# Designing a minibinder against a Burkholderiaceae GFA family protein

An arginine sits in a loop near the C-terminus of our target, a GFA family protein from Burkholderiaceae. Its long side chain offers both a positive charge and a flat surface to lean on, and our 93-residue minibinder starts out against it. Every structure and outcome here is a computed prediction, not an experimental measurement.

Target: MVDGRPFNSTVCHCSDCRRAAAAPLVACFSVKSENFHLTRGTPRTFASSAWGTRSFCSECGTQLTFVHAELPGEVDVTTCSLDMPESIPPTDHVHTASRLPWMHLADALPKHSGRRPPV

Starting binder: SRATRERLGENVYQIRLPDGVVVEPSRYRGGNGDYIEIFATKDGDDSDYNEMFIREDEFDDASYERIRERFPDLPEELIEAVFEAGKELIREQ

That arginine is the target's R115. Each variant makes substitutions in the running best, initially the starting binder, and is compared with it.

## E24R/N32E/F53V/R70N

Q: Binder E24 and R70 form salt bridges with target R115 and E70. Binder N32 rests on target G73, and binder F53 against target H68, E70 and L71. What if all four change?

A: The predicted loss is large, and no reliable binding mode emerges. Both salt bridges lose their pairing and valine covers less surface than phenylalanine, so several causes are plausible.

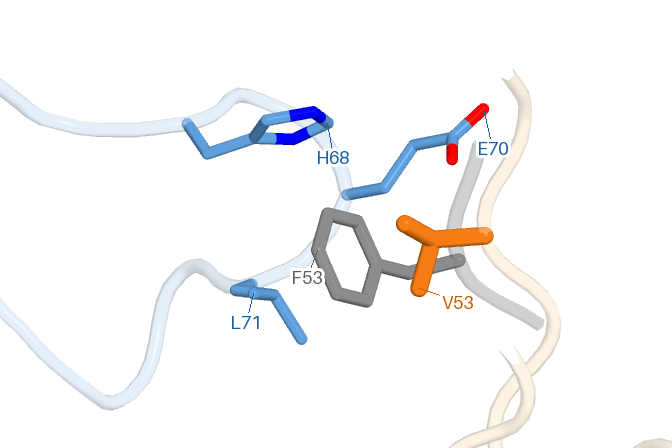
F53V beside target H68, E70 and L71, with the old side chain gray, the new one orange and target residues blue, as in all close-ups. Only one of the repeated predictions is pictured each time, with dashes for its possible hydrogen bonds; a bond that most other predictions lack is treated as absent in the text.

## V12E/D48N/Y64L

Q: Binder V12 lies against target P118, while binder D48 and Y64 make no lasting contact. What do these replacements do?

A: Predicted binding is essentially unchanged. Binder E12 keeps the proline contact and adds a salt bridge to target R115, while N48 and L64 stay unengaged. An extra salt bridge does not guarantee a gain.

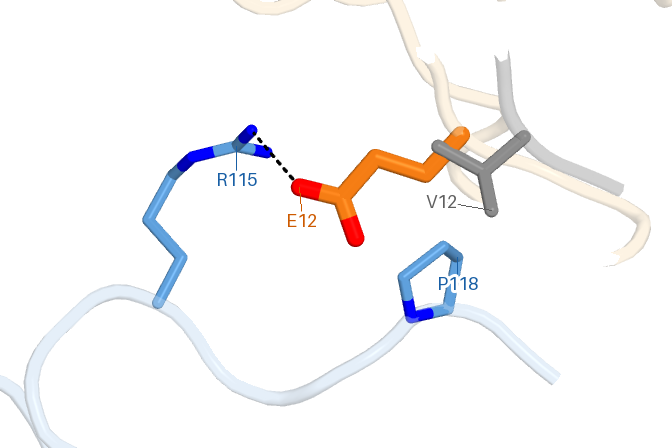
V12E with target R115 and P118.

## E24D/N32I/R70E

Q: Binder E24, which pairs with target R115, is shortened; binder N32, on target G73, turns hydrophobic; and binder R70, which pairs with target E70, reverses charge. What follows?

A: The variant ranks worse, and its placement is uncertain. Repulsion between the new glutamate and target E70 is a reasonable suspect, though the other substitutions may contribute.

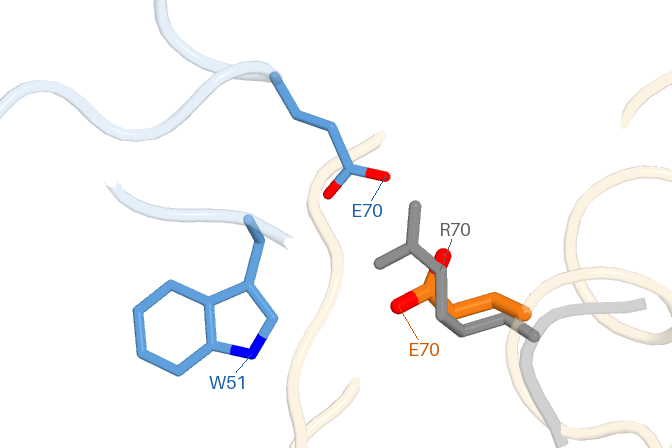
Binder R70E with target W51 and E70.

## N32T

Q: Binder N32 sits in a loop against target G73. How does threonine do here?

A: It ranks about level. Binder T32 keeps that contact, and binder E51 gains a backbone hydrogen bond with target H68. Asparagine's amide seems dispensable here.

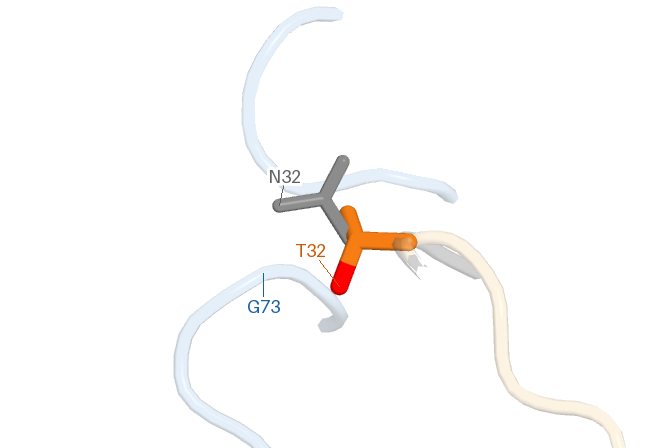
N32T beside target G73.

## M52Y

Q: Binder M52, a strand residue, only grazes target E70. What happens with tyrosine?

A: The modelled interface deteriorates, leaving no dependable pose. So faint an original contact explains little; perhaps the rigid ring disturbs the strand that also carries binder F53.

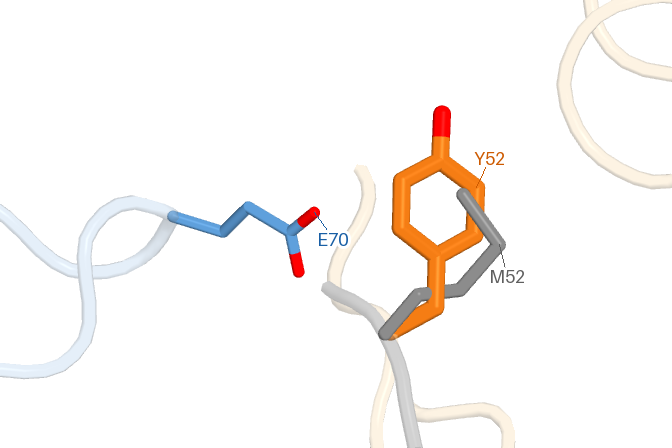
M52Y near target E70.

## N11I

Q: Binder N11 touches target V119 and hydrogen-bonds to its backbone. What does a purely hydrophobic side chain do?

A: There is no clear predicted gain or loss. Binder I11 gives up V119 and just brushes target P118, which binder S26 no longer touches; binder E51 gains a backbone hydrogen bond with target H68. The bond to V119 appears optional.

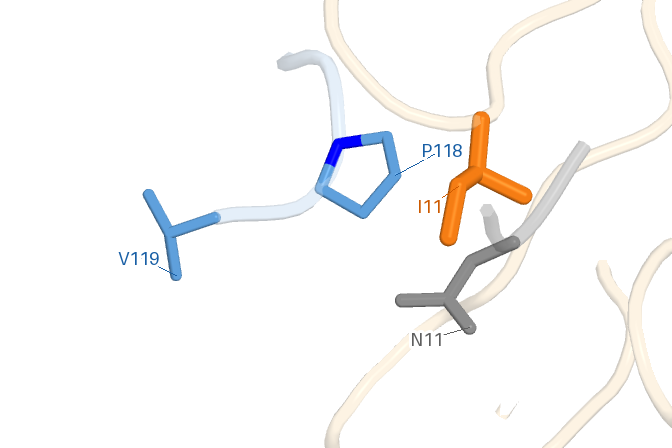
N11I with target P118 and V119.

## N11F/G31I/F53R

Q: Binder N11 holds target V119, the backbone of binder G31 hydrogen-bonds to target E74, and binder F53 covers target H68, E70 and L71. What do these three substitutions bring?

A: Predicted binding is reduced, and the binder finds no convincing position. Isoleucine may strain the glycine's loop, and arginine may suit the leucine surface poorly, but neither is tested alone.

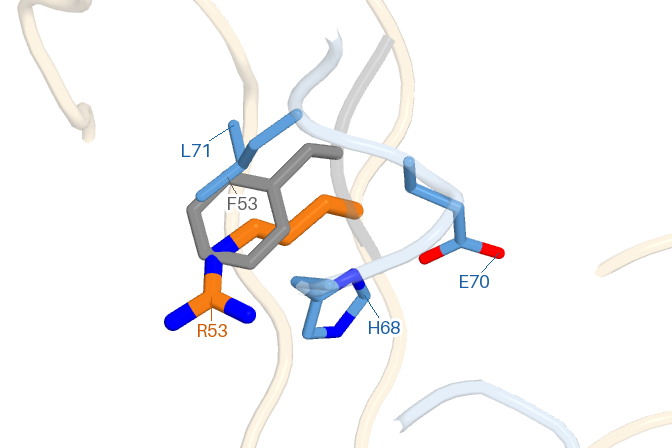
F53R with target H68, E70 and L71.

## Y28T/S47N/M52D

Q: Binder Y28 leans on target L71 and E74, hydrogen-bonding to the latter. Binder S47 skims target S15 and S98, and binder M52 skims target E70. How does this set fare?

A: It ranks far worse, without a trustworthy pose. Threonine cannot match tyrosine's reach, and aspartate brings negative charge near target E70; either could be costly.

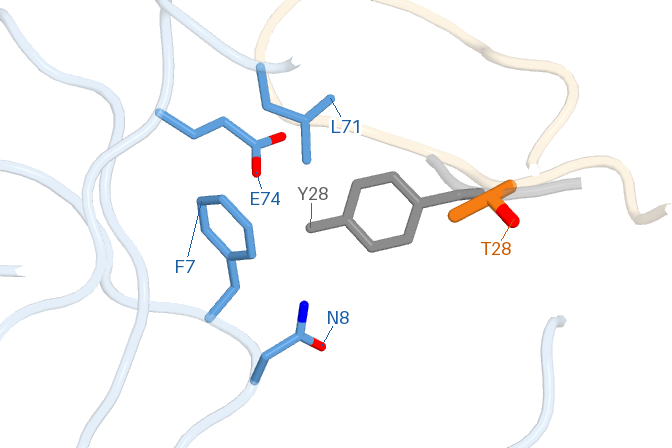
Y28T with target F7, N8, L71 and E74.

## E24N/Y35F/D46T

Q: Binder E24 pairs with target R115, and binder Y35 meets target L71. Binder D46 lightly touches target H95, A97, S98, S113 and G114. What if each is replaced?

A: The modelled interface holds about steady. Binder N24 disengages, F35 keeps target L71, and T46 hydrogen-bonds to target S15. Binder G44 and E51 gain backbone hydrogen bonds with target S98 and H68, while binder S26 leaves target P118. Gains and losses may cancel.

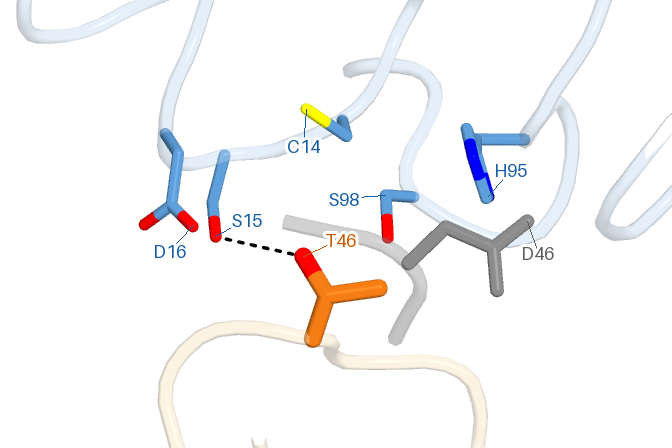
D46T with target C14, S15, D16, H95 and S98, the old binder laid onto the new pose.

## D46G

Q: Binder D46 makes only glancing contacts around target H95, A97 and G114. What if its side chain is removed?

A: Predicted binding is improved, and D46G enters the running best. Binder G46 merely brushes target A97, but binder F39 now reaches target G114. Dropping a poorly partnered charge and freeing the loop may let neighbouring residues settle closer.

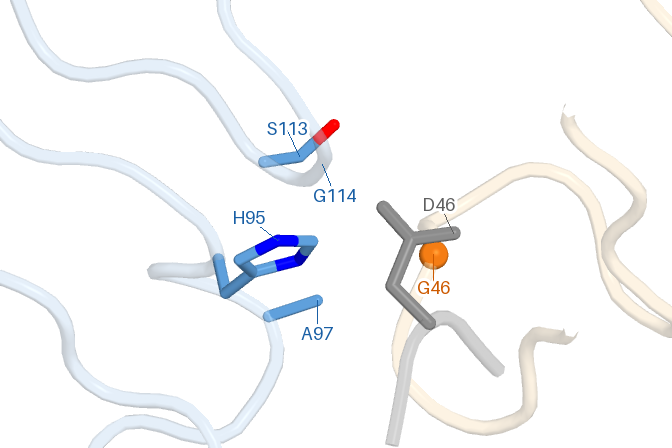
D46G with target H95, A97, S113 and G114.

## V12E/Q14R/S47D

Q: Binder V12 rests on target P118, binder Q14 has no regular partner, and binder S47 grazes target A97 and S98. What comes of three charged side chains?

A: A predicted gain, and all three are carried forward. Binder E12 bridges to target R115 while keeping P118, binder D47 hydrogen-bonds to target S15 and S98, and binder R14 stays unengaged. Binder Y28 adds a hydrogen bond to target N8, and binder N11 shifts its packing from target V119 to P118.

Carboxylates pair well with serine hydroxyls, and V12E appeared earlier without a gain, so S47D is an attractive explanation, though it is not isolated.

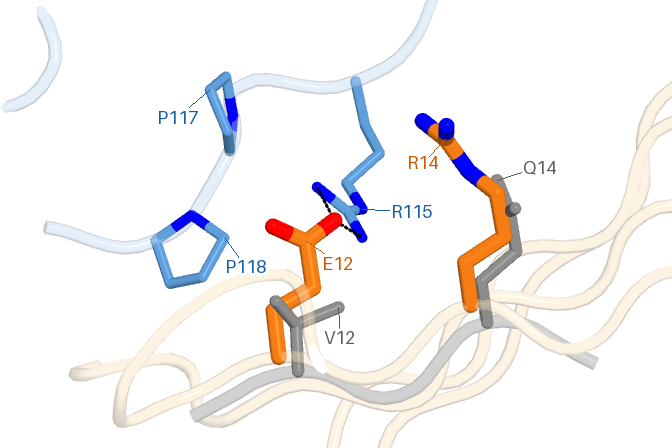
V12E/Q14R with target R115, P117 and P118.

## E12D/E24A/N32T/E37D

Q: Binder E12, E24 and E37 all form salt bridges with target R115; binder E12 also touches target P118, and binder N32 target G73. What happens when they are replaced?

A: The modelled interface deteriorates sharply, and the pose shifts. Binder D12 and A24 lose contact, although D37 keeps its bridge, binder E51 gains one to target R115, and binder T32 stays on target G73. Binder N11, S26 and G46 lose interactions with target V119, P118 and S98, respectively. N32T alone was neutral earlier, so the shortened side chains around R115 are the likelier cause.

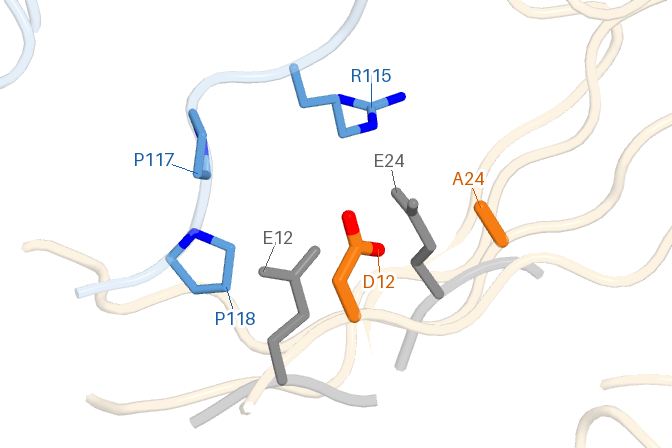
E12D/E24A with target R115, P117 and P118.

## E51S/F53N/R70D

Q: Binder E51 grazes target H68. Binder F53 lies on target H68 and L71, with a backbone hydrogen bond to target E70. Binder R70 pairs with that glutamate and leans on target W51. How do smaller polar residues compare?

A: Predicted binding is greatly reduced, with no credible docking. Losing the aromatic ring and facing a glutamate with aspartate both look unfavourable, but their effects cannot be separated.

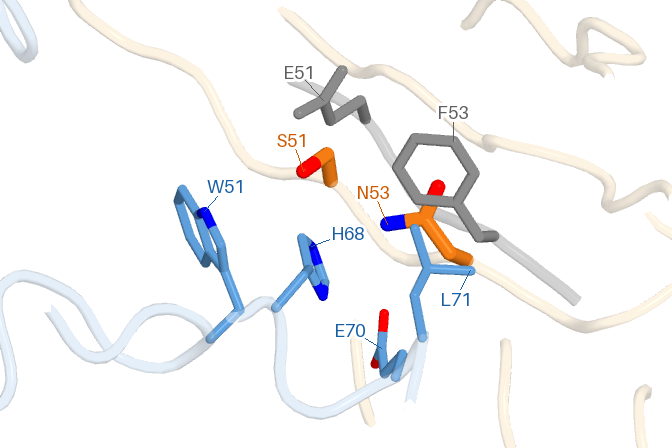
Binder F53N/E51S with target W51, H68, E70 and L71.

## N32D/E37Q/M52L

Q: Binder N32 touches target G73, binder E37 lies along target R115 and pairs with its charge, and binder M52 brushes target E70. What do close chemical relatives achieve?

A: This variant ranks better and becomes the running best. Binder D32 and L52 keep the old contacts, and Q37 still lies along target R115 without the salt bridge. The contacts do not explain the gain. Binder E12 and E24 may already satisfy the arginine's charge.

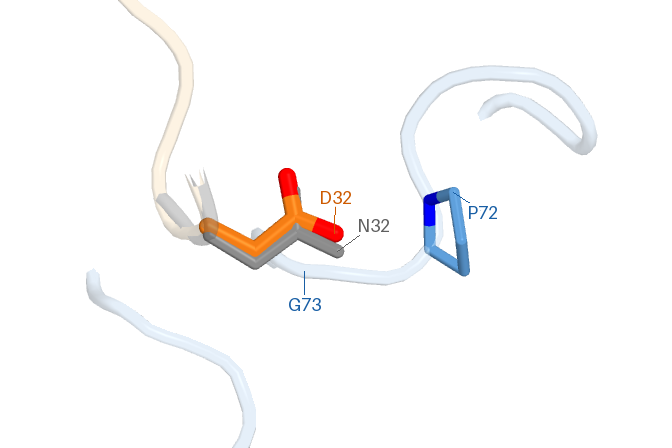
N32D with target P72 and G73.

## K42F

Q: Binder K42, on a strand, has no persistent partner on the target. Does an aromatic ring change anything?

A: Predicted binding stays about the same. Binder F42 finds no partner either, which probably explains the indifference.

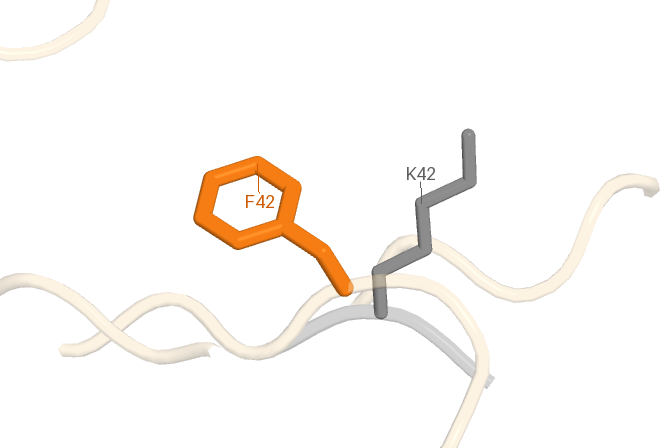
K42F, with no target residue close enough to draw.

## N11K/I15F/R27I/Y49F

Q: Binder N11 touches target P118 and hydrogen-bonds to the backbone of target V119. Binder I15 is unengaged, R27 skims target P118, and Y49 rests on target H95. What is the combined effect?

A: The modelled interface improves, and all four join the running best. Binder K11 loses the hydrogen bond but lies against both target P118 and V119, while F15, I27 and F49 behave like their predecessors. Lysine's long hydrocarbon stem may suit this nonpolar tail, though the credit belongs to the set.

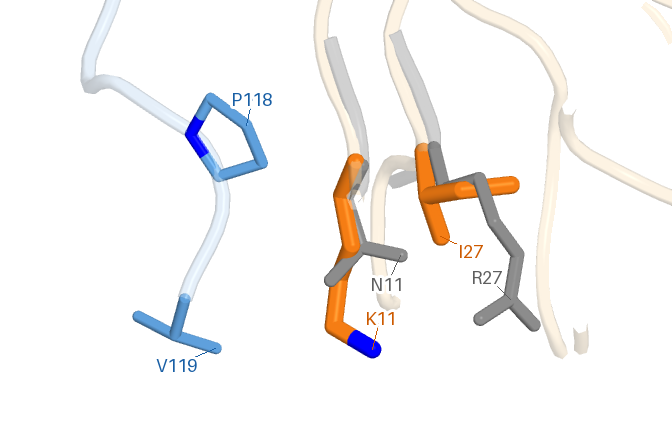
N11K/R27I with target P118 and V119.

## Y13A/G31A/D48N

Q: Binder Y13 and D48 do not engage the target, while the backbone of binder G31 hydrogen-bonds to target E74. Where do these substitutions lead?

A: To a predicted loss. Binder A31 keeps the hydrogen bond and presses on target F7, K32 and E74; A13 and N48 remain unengaged. Binder D47 gains a backbone hydrogen bond with target S98, but binder K11 loses target P118 and binder Y28 its bond to target N8. The added methyl may crowd the site, or losing binder Y13 may unsettle the fold.

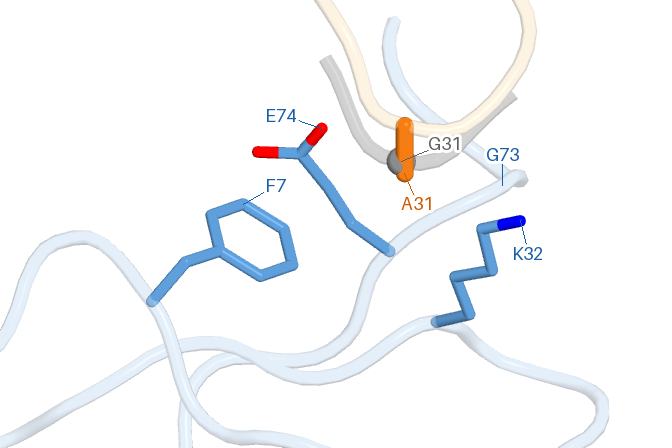
G31A with target F7, K32, G73 and E74.

## Y13A

Q: Binder Y13 makes no stable contact with the target. What does alanine do on its own?

A: The variant ranks about level, and binder A13 is equally unengaged. Since D48N also appeared in a neutral variant, G31A becomes the likeliest source of the previous loss.

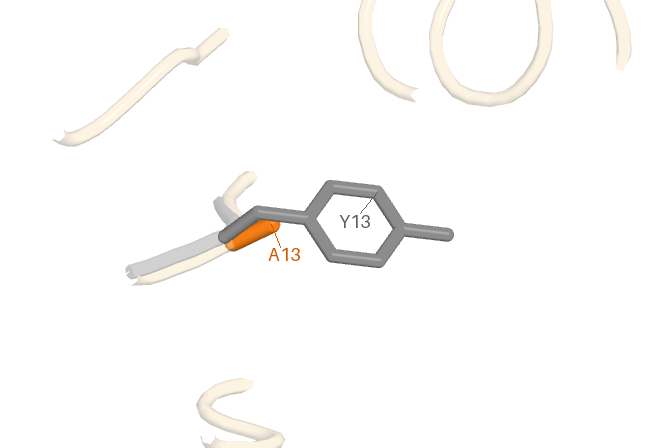
Y13A, with no target residue close enough to draw.

## The best design

The overall best combines D46G, V12E/Q14R/S47D, N32D/E37Q/M52L and N11K/I15F/R27I/Y49F. It ranks far better than the start, and its interface is confidently predicted.

Final binder: SRATRERLGEKEYRFRLPDGVVVEPSIYRGGDGDYIQIFATKDGDGDDFNELFIREDEFDDASYERIRERFPDLPEELIEAVFEAGKELIREQ

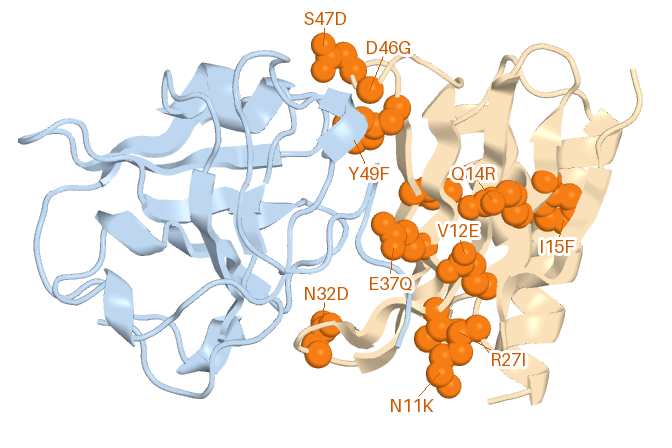
The final complex, target pale blue and binder pale orange, with side chains that differ from the start as orange spheres.

## What this target wants

Around target R115, the predictions favor long acidic side chains at binder 12 and 24, a hydrogen bond from binder S26, and packing from binder Q37 and F39; position 37 need not be charged. Binder K11 covers target P118 and V119.

They favor aromatic rings at binder 28, 35 and 53 around target L71, with Y28 also hydrogen-bonding to target N8 and E74, and at binder 39 and 49 against target H95. Binder R66 and R70 supply positive charge for target E70. By target S15 and S98, the preferred loop has glycine at binder 46 and aspartate at 47.

The predictions argue against shortening the acids around target R115 together, placing acids opposite target E70, replacing binder Y28 or F53, enlarging binder G31, and putting tyrosine at binder 52. Only the last warning rests on a single substitution; the others are inferred from combinations.